The starting design is a 122-residue nanobody against a bacterial methylated-DNA-[protein]-cysteine S-methyltransferase DNA binding domain-containing protein.

Target sequence: MLKAGTANANYQRIWATVKAIPRGKVASYGQIADLAGLPGKARLVGRALGFAPKDLAVPWQRVINSQGKISFPPGSEYFEKQKGLLQSEEVVVLNGRIKLKQFQWQPDLTELLFTLQY

Starting design: EVQLVESGGGLVQPGRSLTLSCAASGFTVSNQYVGWYRQAPGKQRELVALIDGDKIYYADSVKGRFTISRDNAKNSIYLQMNSLRPEDTALYYCAKIGMLQRRSGIIIGIYWGQGTQVTVSS

Folding the sequences together gives this model.
Amino acid sequence: MLKAGTANANYQRIWATVKAIPRGKVASYGQIADLAGLPGKARLVGRALGFAPKDLAVPWQRVINSQGKISFPPGSEYFEKQKGLLQSEEVVVLNGRIKLKQFQWQPDLTELLFTLQY
Amino acid sequence: EVQLVESGGGLVQPGRSLTLSCAASGFTVSNQYVGWYRQAPGKQRELVALIDGDKIYYADSVKGRFTISRDNAKNSIYLQMNSLRPEDTALYYCAKIGMLQRRSGIIIGIYWGQGTQVTVSS
Repeated sequence: MLKAGTANANYQRIWATVKAIPRGKVASYGQIADLAGLPGKARLVGRALGFAPKDLAVPWQRVINSQGKISFPPGSEYFEKQKGLLQSEEVVVLNGRIKLKQFQWQPDLTELLFTLQY
Repeated sequence: EVQLVESGGGLVQPGRSLTLSCAASGFTVSNQYVGWYRQAPGKQRELVALIDGDKIYYADSVKGRFTISRDNAKNSIYLQMNSLRPEDTALYYCAKIGMLQRRSGIIIGIYWGQGTQVTVSS
């Protein structure tokens, strides 16, 4: 899919924000929306991750819901893939849950500003 | 209402200098996150220089060549650009960067001017 030439600026901000999540950390859809300057647009984050160009290697696995859970149904293909990728990053996943107090990303905002493109 | 008006762009030869100016209204530039972004043809806007209240930061691509400054009395922000290269060709935007702390996280909002064109060509 040649979405990079047709992707809107909101998608590009979301992808850049998700790429900034460090290995071994997670962020909620709402947190990504807020940092991308798109408050209230958590659903847009989910949609943008589905259209992410493969060559950008957007670490979609690091995005979870606000309750610290993987959003895919337990046992589904994408649930198991996300769980496995998170575990390979040493993120503890128990019953589809991640402890946000331990694993939630707390970005350096100045560094983030130099990463984001608008 | 926040407004930012850039000026000082132009056509210059490589190796030359330009000073960009930004007149701000609707807020005071002191104790604010203010900076300069640039947008090259076919690319998205990128931050090149930032004042974070009292600290100054630069993108690696402009370090040592560009200097951001602030004049609180004139409520203005400047970008001194030395040793200009063709790669610096872009529309330059003055920006106010708002960061709002909430329980759920931090919201980033950016206000821009209209931009001033800098073209570096031999």

Numbering runs sequentially along each chain, not by an antibody scheme. The nanobody's framework and CDR2 cover the target's C-terminal stretch, including Leu113, Phe114 and Tyr118. CDR3 reaches target Leu109 and Leu113, and a second patch at Asp34 and Pro39. All structures and binding outcomes here come from computation, not measurement.

## Step 1: Y58M

Binder Tyr58, in CDR2, only grazes target Phe114. Does the Y58M variant bind more tightly than the starting design?

Prediction: No, less tightly. The model cannot place it reliably. So faint a contact hardly explains the loss; perhaps the ring supports CDR2 itself.

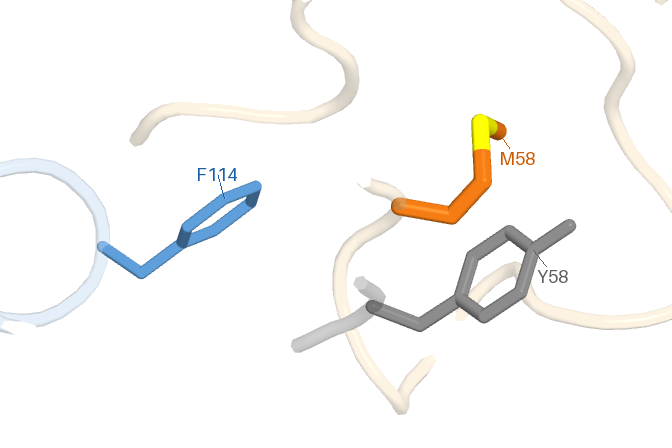
Y58M beside target Phe114, with the old side chain gray, the new one orange and the target blue. Dashes in these pictures mark polar contacts in a single prediction; the text counts only contacts that most of the models share.

## Step 2: R102L+S104D+I108P

In CDR3, Arg102 has no lasting contact, Ser104 brushes target Asp34, and Ile108 shares a backbone hydrogen bond with that aspartate. Would R102L+S104D+I108P be worth keeping?

Prediction: No, binding declines sharply, and no clear pose emerges. Proline may distort the loop, or the new aspartate may repel target Asp34.

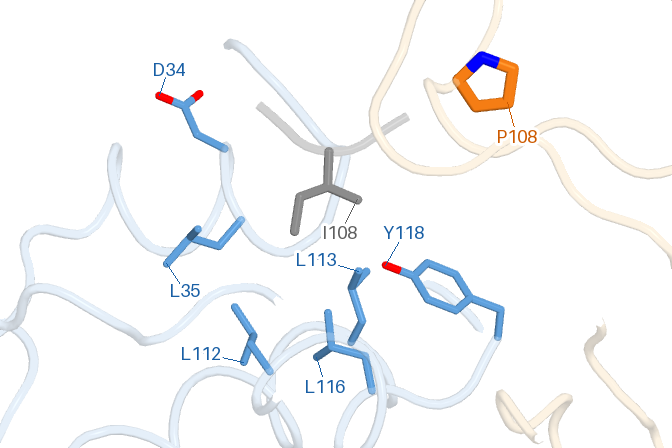
I108P laid onto the earlier pose, near target Asp34, Leu35 and Leu113.

## Step 3: I108R

Now only binder Ile108, the backbone partner of target Asp34, changes. Is I108R an upgrade for binding?

Prediction: No, it's a sideways move. Arginine rests against target Pro39, and the backbone bond is no longer seen. One contact may offset the other. Ile108 stays.

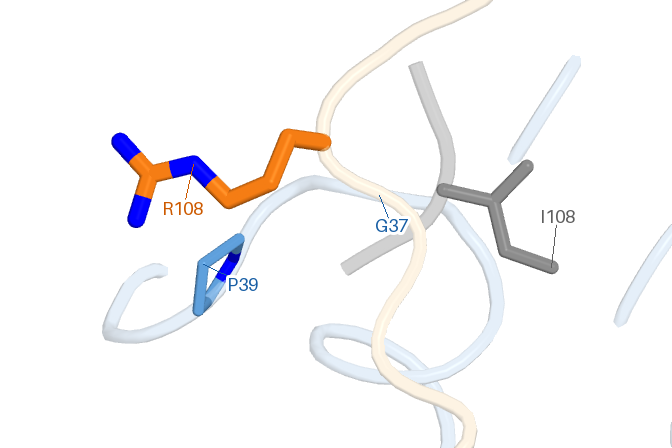
I108R near target Gly37 and Pro39, with the old binder laid onto the new pose.

## Step 4: Y57L+I108G

Binder Tyr57 lies against target Thr110 and Phe114, while binder Ile108 bonds to target Asp34. Is Y57L+I108G an improvement or a regression?

Prediction: A large regression, with no dependable placement. Leucine may fit poorly where a flat ring sat, and glycine may loosen CDR3.

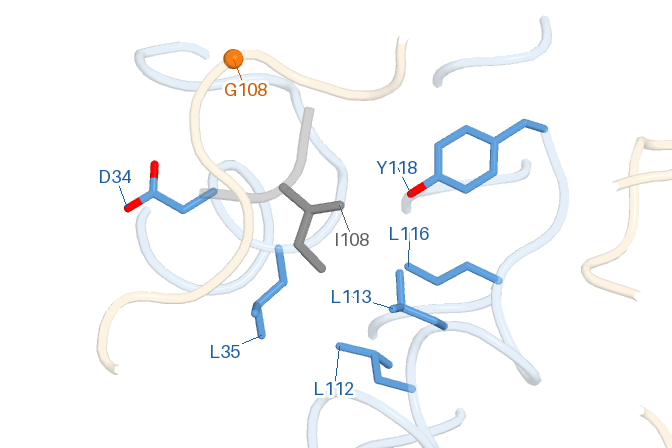
I108G laid onto the earlier pose, near target Asp34, Leu35 and Tyr118.

## Step 5: L50W+Y57W

Binder Leu50 and Tyr57 both meet target Phe114, and the tyrosine also meets target Thr110. Is binding enhanced by L50W+Y57W?

Prediction: No, greatly diminished. The pose becomes uncertain, plausibly because two tryptophans overfill the space around target Phe114.

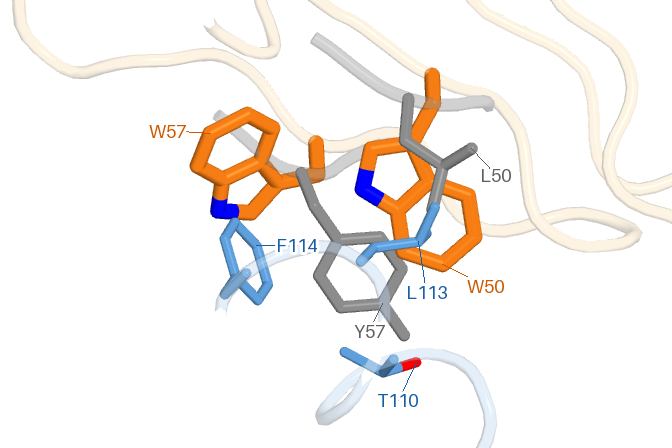
L50W+Y57W with target Thr110, Leu113 and Phe114.

## Step 6: Y58P+A59I

Binder Tyr58 skims target Phe114, and binder Ala59 sits against it. Might Y58P+A59I bind more poorly?

Prediction: Yes, far poorer binding is expected, and the complex is ill defined. Proline could disrupt the strand, and isoleucine could crowd a space suited to a methyl group.

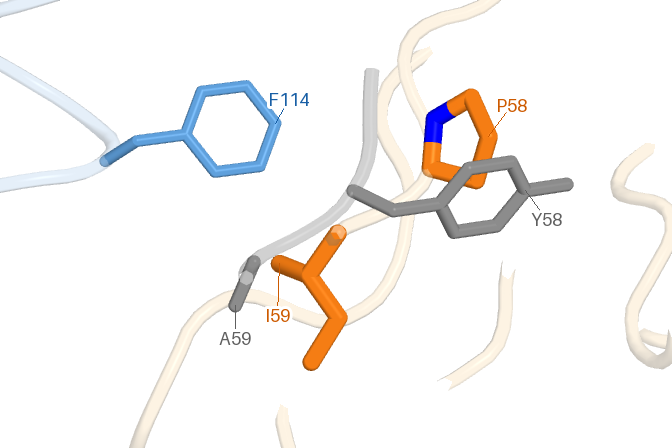
Y58P+A59I beside target Phe114.

## Step 7: I97L+M99V+I106Y

In CDR3, Ile97 contacts target Leu113, Met99 contacts target Leu109, and Ile106 just reaches target Asp34 and Leu35. Does I97L+M99V+I106Y bind more tightly than the best design so far?

Prediction: No, about as tightly. Binder Leu97 and Val99 keep those partners, and Tyr106 meets target Leu109. The pose shifts: binder Ser104 gains a backbone hydrogen bond to target Gln31, and binder Ile108 reaches target Tyr118. Meanwhile, framework Gln44 loses its bond to target Gln12, and framework Arg45 releases target Tyr118. Gains and losses seem to cancel.

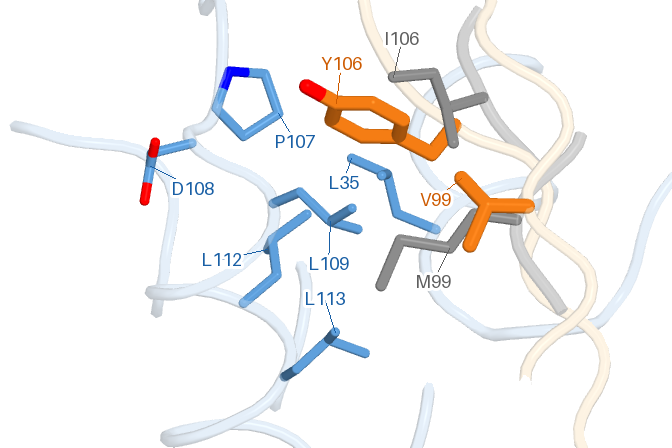
M99V+I106Y near target Leu35, Leu109 and Leu113.

## Step 8: I97R+I106Y+I108N

Still in the starting design, Ile97 meets target Leu113, Ile106 grazes target Asp34 and Leu35, and Ile108 bonds to target Asp34. Would I97R+I106Y+I108N be worth adopting?

Prediction: No, binding declines steeply, leaving no trustworthy pose. Tyr106 is tolerated in step 7, so suspicion falls on the arginine and asparagine, polar groups beside a leucine-rich surface.

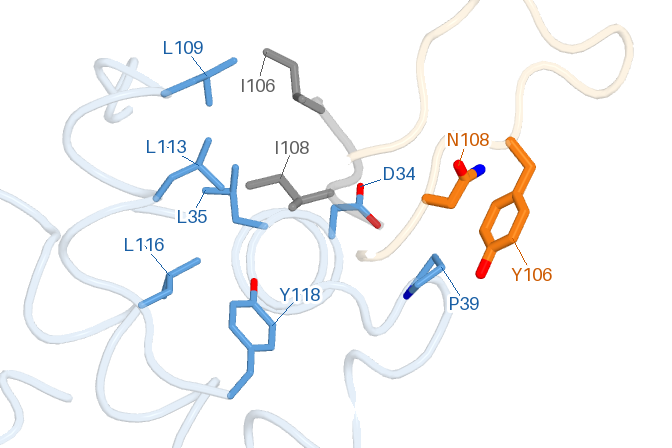
I106Y+I108N laid onto the earlier pose, near target Asp34, Leu35 and Leu109.

## Step 9: Y57H+M99F+I106D

Binder Tyr57 contacts target Thr110 and Phe114. In CDR3, Met99 meets target Leu109, and Ile106 skims target Asp34 and Leu35. Is Y57H+M99F+I106D an upgrade?

Prediction: Yes, it's an upgrade, and all three substitutions carry forward. Binder His57 and Phe99 keep the same partners, while Asp106 reaches target Leu109. Binder Asp52 gains a hydrogen bond to target Thr110, and binder Gln44 loses its bond to target Gln12. The smaller ring at 57 may let CDR2 settle, and phenylalanine may cover the leucine better, but no substitution is tested alone.

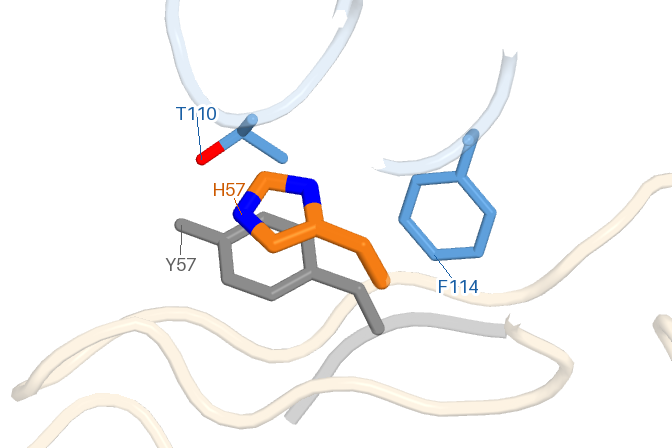
Y57H with target Thr110 and Phe114.

## Step 10: L50F+S104L

Binder Leu50 now touches target Thr110 and Phe114, and binder Ser104 brushes target Gln31 and Asp34. Is L50F+S104L an improvement or a regression?

Prediction: A large regression, with no settled pose. As in step 5, an aromatic ring at 50 may be too bulky, though leucine may also suit the polar surroundings of 104 badly.

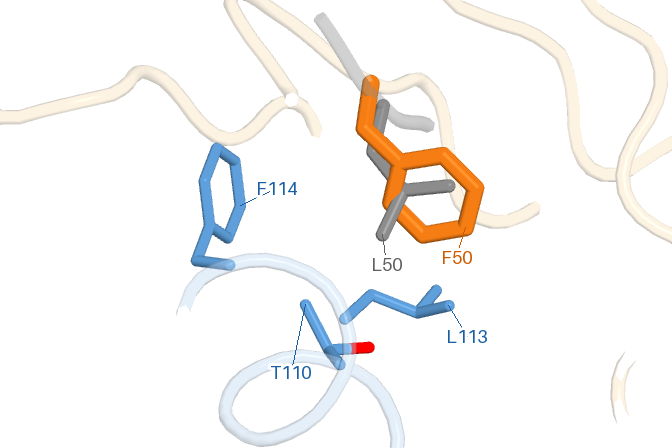
L50F with target Thr110, Leu113 and Phe114.

## Step 11: Y33V+Y58F

Binder Tyr33, in CDR1, lightly touches target Thr110 and Leu113, as binder Tyr58 does target Phe114. Is binding enhanced by Y33V+Y58F?

Prediction: No, diminished. The valine makes no lasting contact, while the phenylalanine still grazes target Phe114. Lost reach at 33 or the missing hydroxyl at 58 could be responsible.

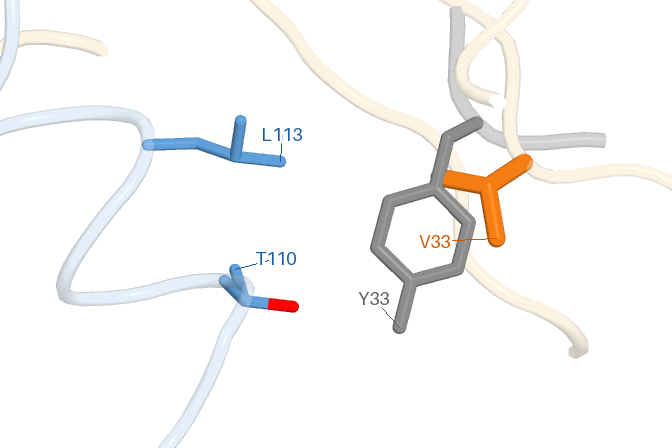
Y33V with target Thr110 and Leu113.

## Step 12: I97L

Binder Ile97 rests against target Leu113. Might I97L alone bind more poorly?

Prediction: Yes, poorer binding is expected. Leucine keeps the same partner, so the contacts do not explain it. Isoleucine's branching may fit better here, a difference the other changes in step 7 could mask.

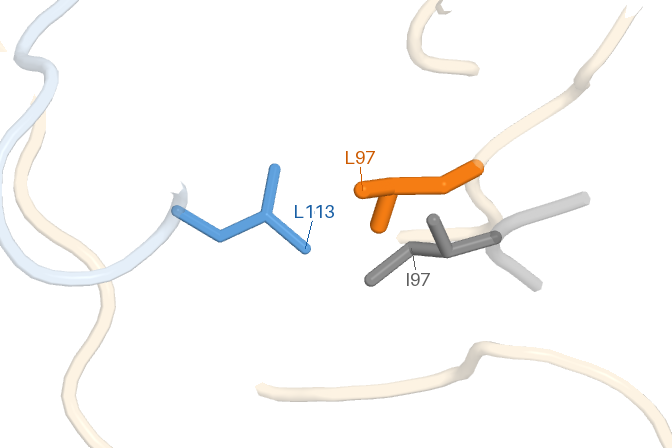
I97L beside target Leu113.

## Step 13: Y33D+I107A

Binder Tyr33 skims target Thr110 and Leu113, and binder Ile107 lies against target Asp34 and Pro39. Does Y33D+I107A bind more tightly than the best design so far?

Prediction: No, less tightly. Binder Asp33 has no stable partner, the alanine retains only target Asp34, and binder Leu50 loses target Thr110. Removing Tyr33 is a plausible cause, shared with step 11.

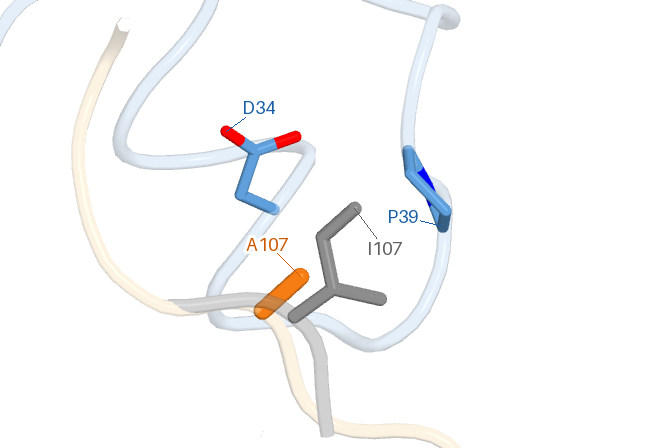
I107A with target Asp34 and Pro39.

## Step 14: H57I+F99W+D106L

Binder His57 meets target Thr110 and Phe114, while binder Phe99 and Asp106 share target Leu109. Would H57I+F99W+D106L be worth keeping?

Prediction: No, binding declines heavily, and the model finds no convincing arrangement. Position 57 loses its ring, as in step 4, which may matter; tryptophan may also crowd target Leu109.

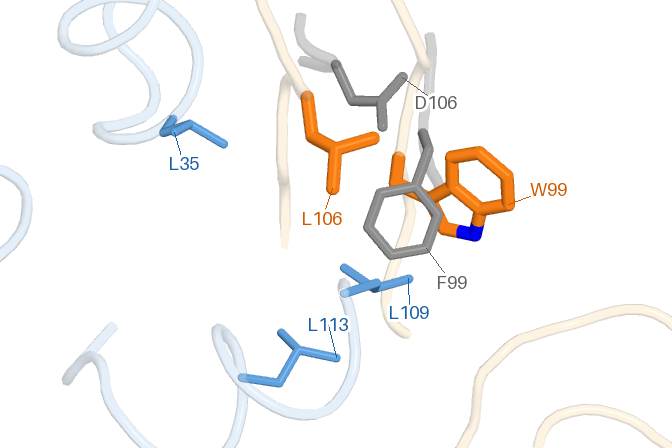
F99W+D106L near target Leu35, Leu109 and Leu113.

## Step 15: D52F+F99L

Binder Asp52 hydrogen-bonds to target Thr110, and binder Phe99 covers target Leu109. Is D52F+F99L an upgrade?

Prediction: No, it's a sideways move, and neither substitution is kept. Binder Phe52 makes no persistent contact, while Leu99 touches both target Leu109 and Leu113. Broader packing may compensate for the lost bond.

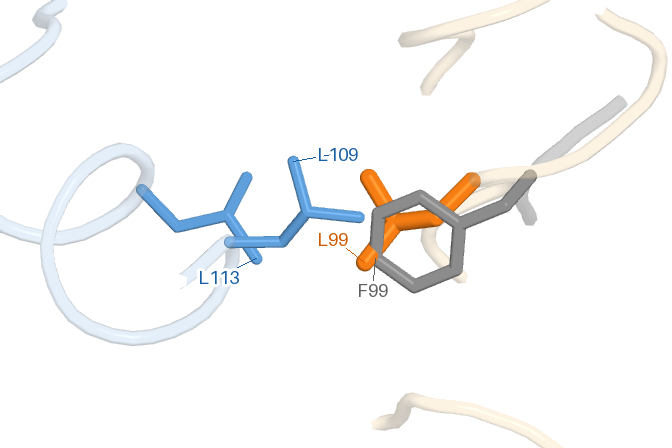
F99L with target Leu109 and Leu113.

## Step 16: D54E+D106T

Binder Asp54 has no regular target partner, and binder Asp106 sits against target Leu109. Is D54E+D106T an improvement or a regression?

Prediction: A large improvement, and both substitutions carry forward. The threonine keeps target Leu109 and adds a backbone-to-backbone hydrogen bond with target Leu35. Binder Tyr33 now packs against target Leu113, and binder Tyr37 against target Tyr118. An uncharged threonine plausibly suits these leucines better than aspartate. Binder Glu54 still lacks a steady contact, though it could contribute indirectly.

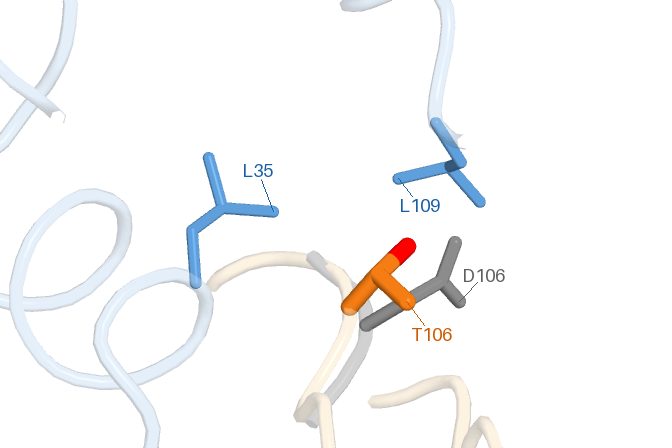
D106T with target Leu35 and Leu109.

## Step 17: I107A

Binder Ile107 still contacts target Asp34 and Pro39. Is binding enhanced by I107A alone?

Prediction: Yes, enhanced, and the substitution is kept. Alanine retains target Asp34. Binder Arg102 takes over at target Pro39, and binder Gly105 gains a backbone hydrogen bond to target Asp34, although binder Thr106 loses its bond with target Leu35. A smaller side chain may let the loop reseat. The decline in step 13 may therefore reflect Y33D or the different background.

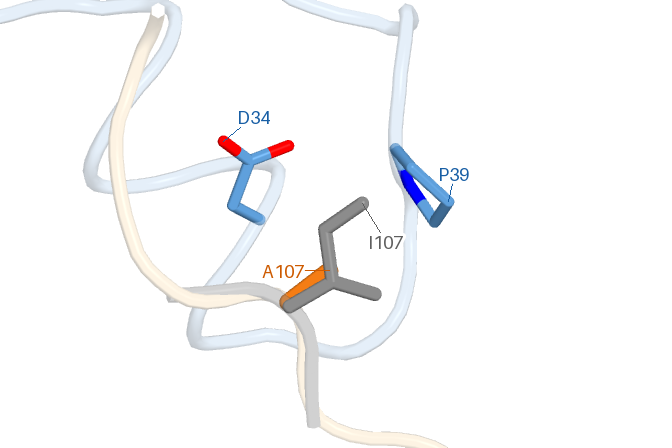
I107A beside target Asp34 and Pro39.

## What the target wants

The best design overall carries D54E+Y57H+M99F+I106T+I107A. It is predicted to bind far better than the start, with a confidently modelled interface.

Final design: EVQLVESGGGLVQPGRSLTLSCAASGFTVSNQYVGWYRQAPGKQRELVALIDGEKIHYADSVKGRFTISRDNAKNSIYLQMNSLRPEDTALYYCAKIGFLQRRSGTAIGIYWGQGTQVTVSS

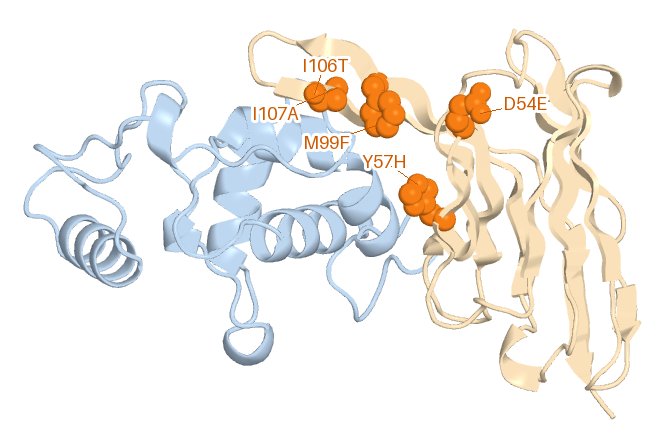
The whole final complex, with the target pale blue, the binder pale orange and side chains that differ from the start as orange spheres.

The predictions favor closely fitted, mostly hydrophobic cover for the target's C-terminal stretch. Binder Leu47, Leu50, His57 and Ala59 surround target Phe114, with binder Asp52 bonding to target Thr110, though that bond appears replaceable. Binder Tyr33 and Ile97 meet target Leu113, and a hydrophobic residue at binder position 99 covers target Leu109. Binder Tyr37, Gln44, Arg45, Ile110 and Trp112 hold target Tyr118, but none is varied here.

Around target Asp34, the predictions favor a CDR3 with compact Thr106 and Ala107. In that loop, Arg102 forms a salt bridge to the aspartate, while Ser104 and the backbones of Gly105 and Ile108 hydrogen-bond to it.

On the binder, the predictions discourage aromatics at 50, aliphatic residues at 57, extra bulk at 59, tryptophan at 99, and proline, glycine or asparagine at 108. They also favor keeping Tyr33, Tyr58 and Ile97. Only the cautions at 58 and 97 rest on single substitutions; the others are inferred from combinations.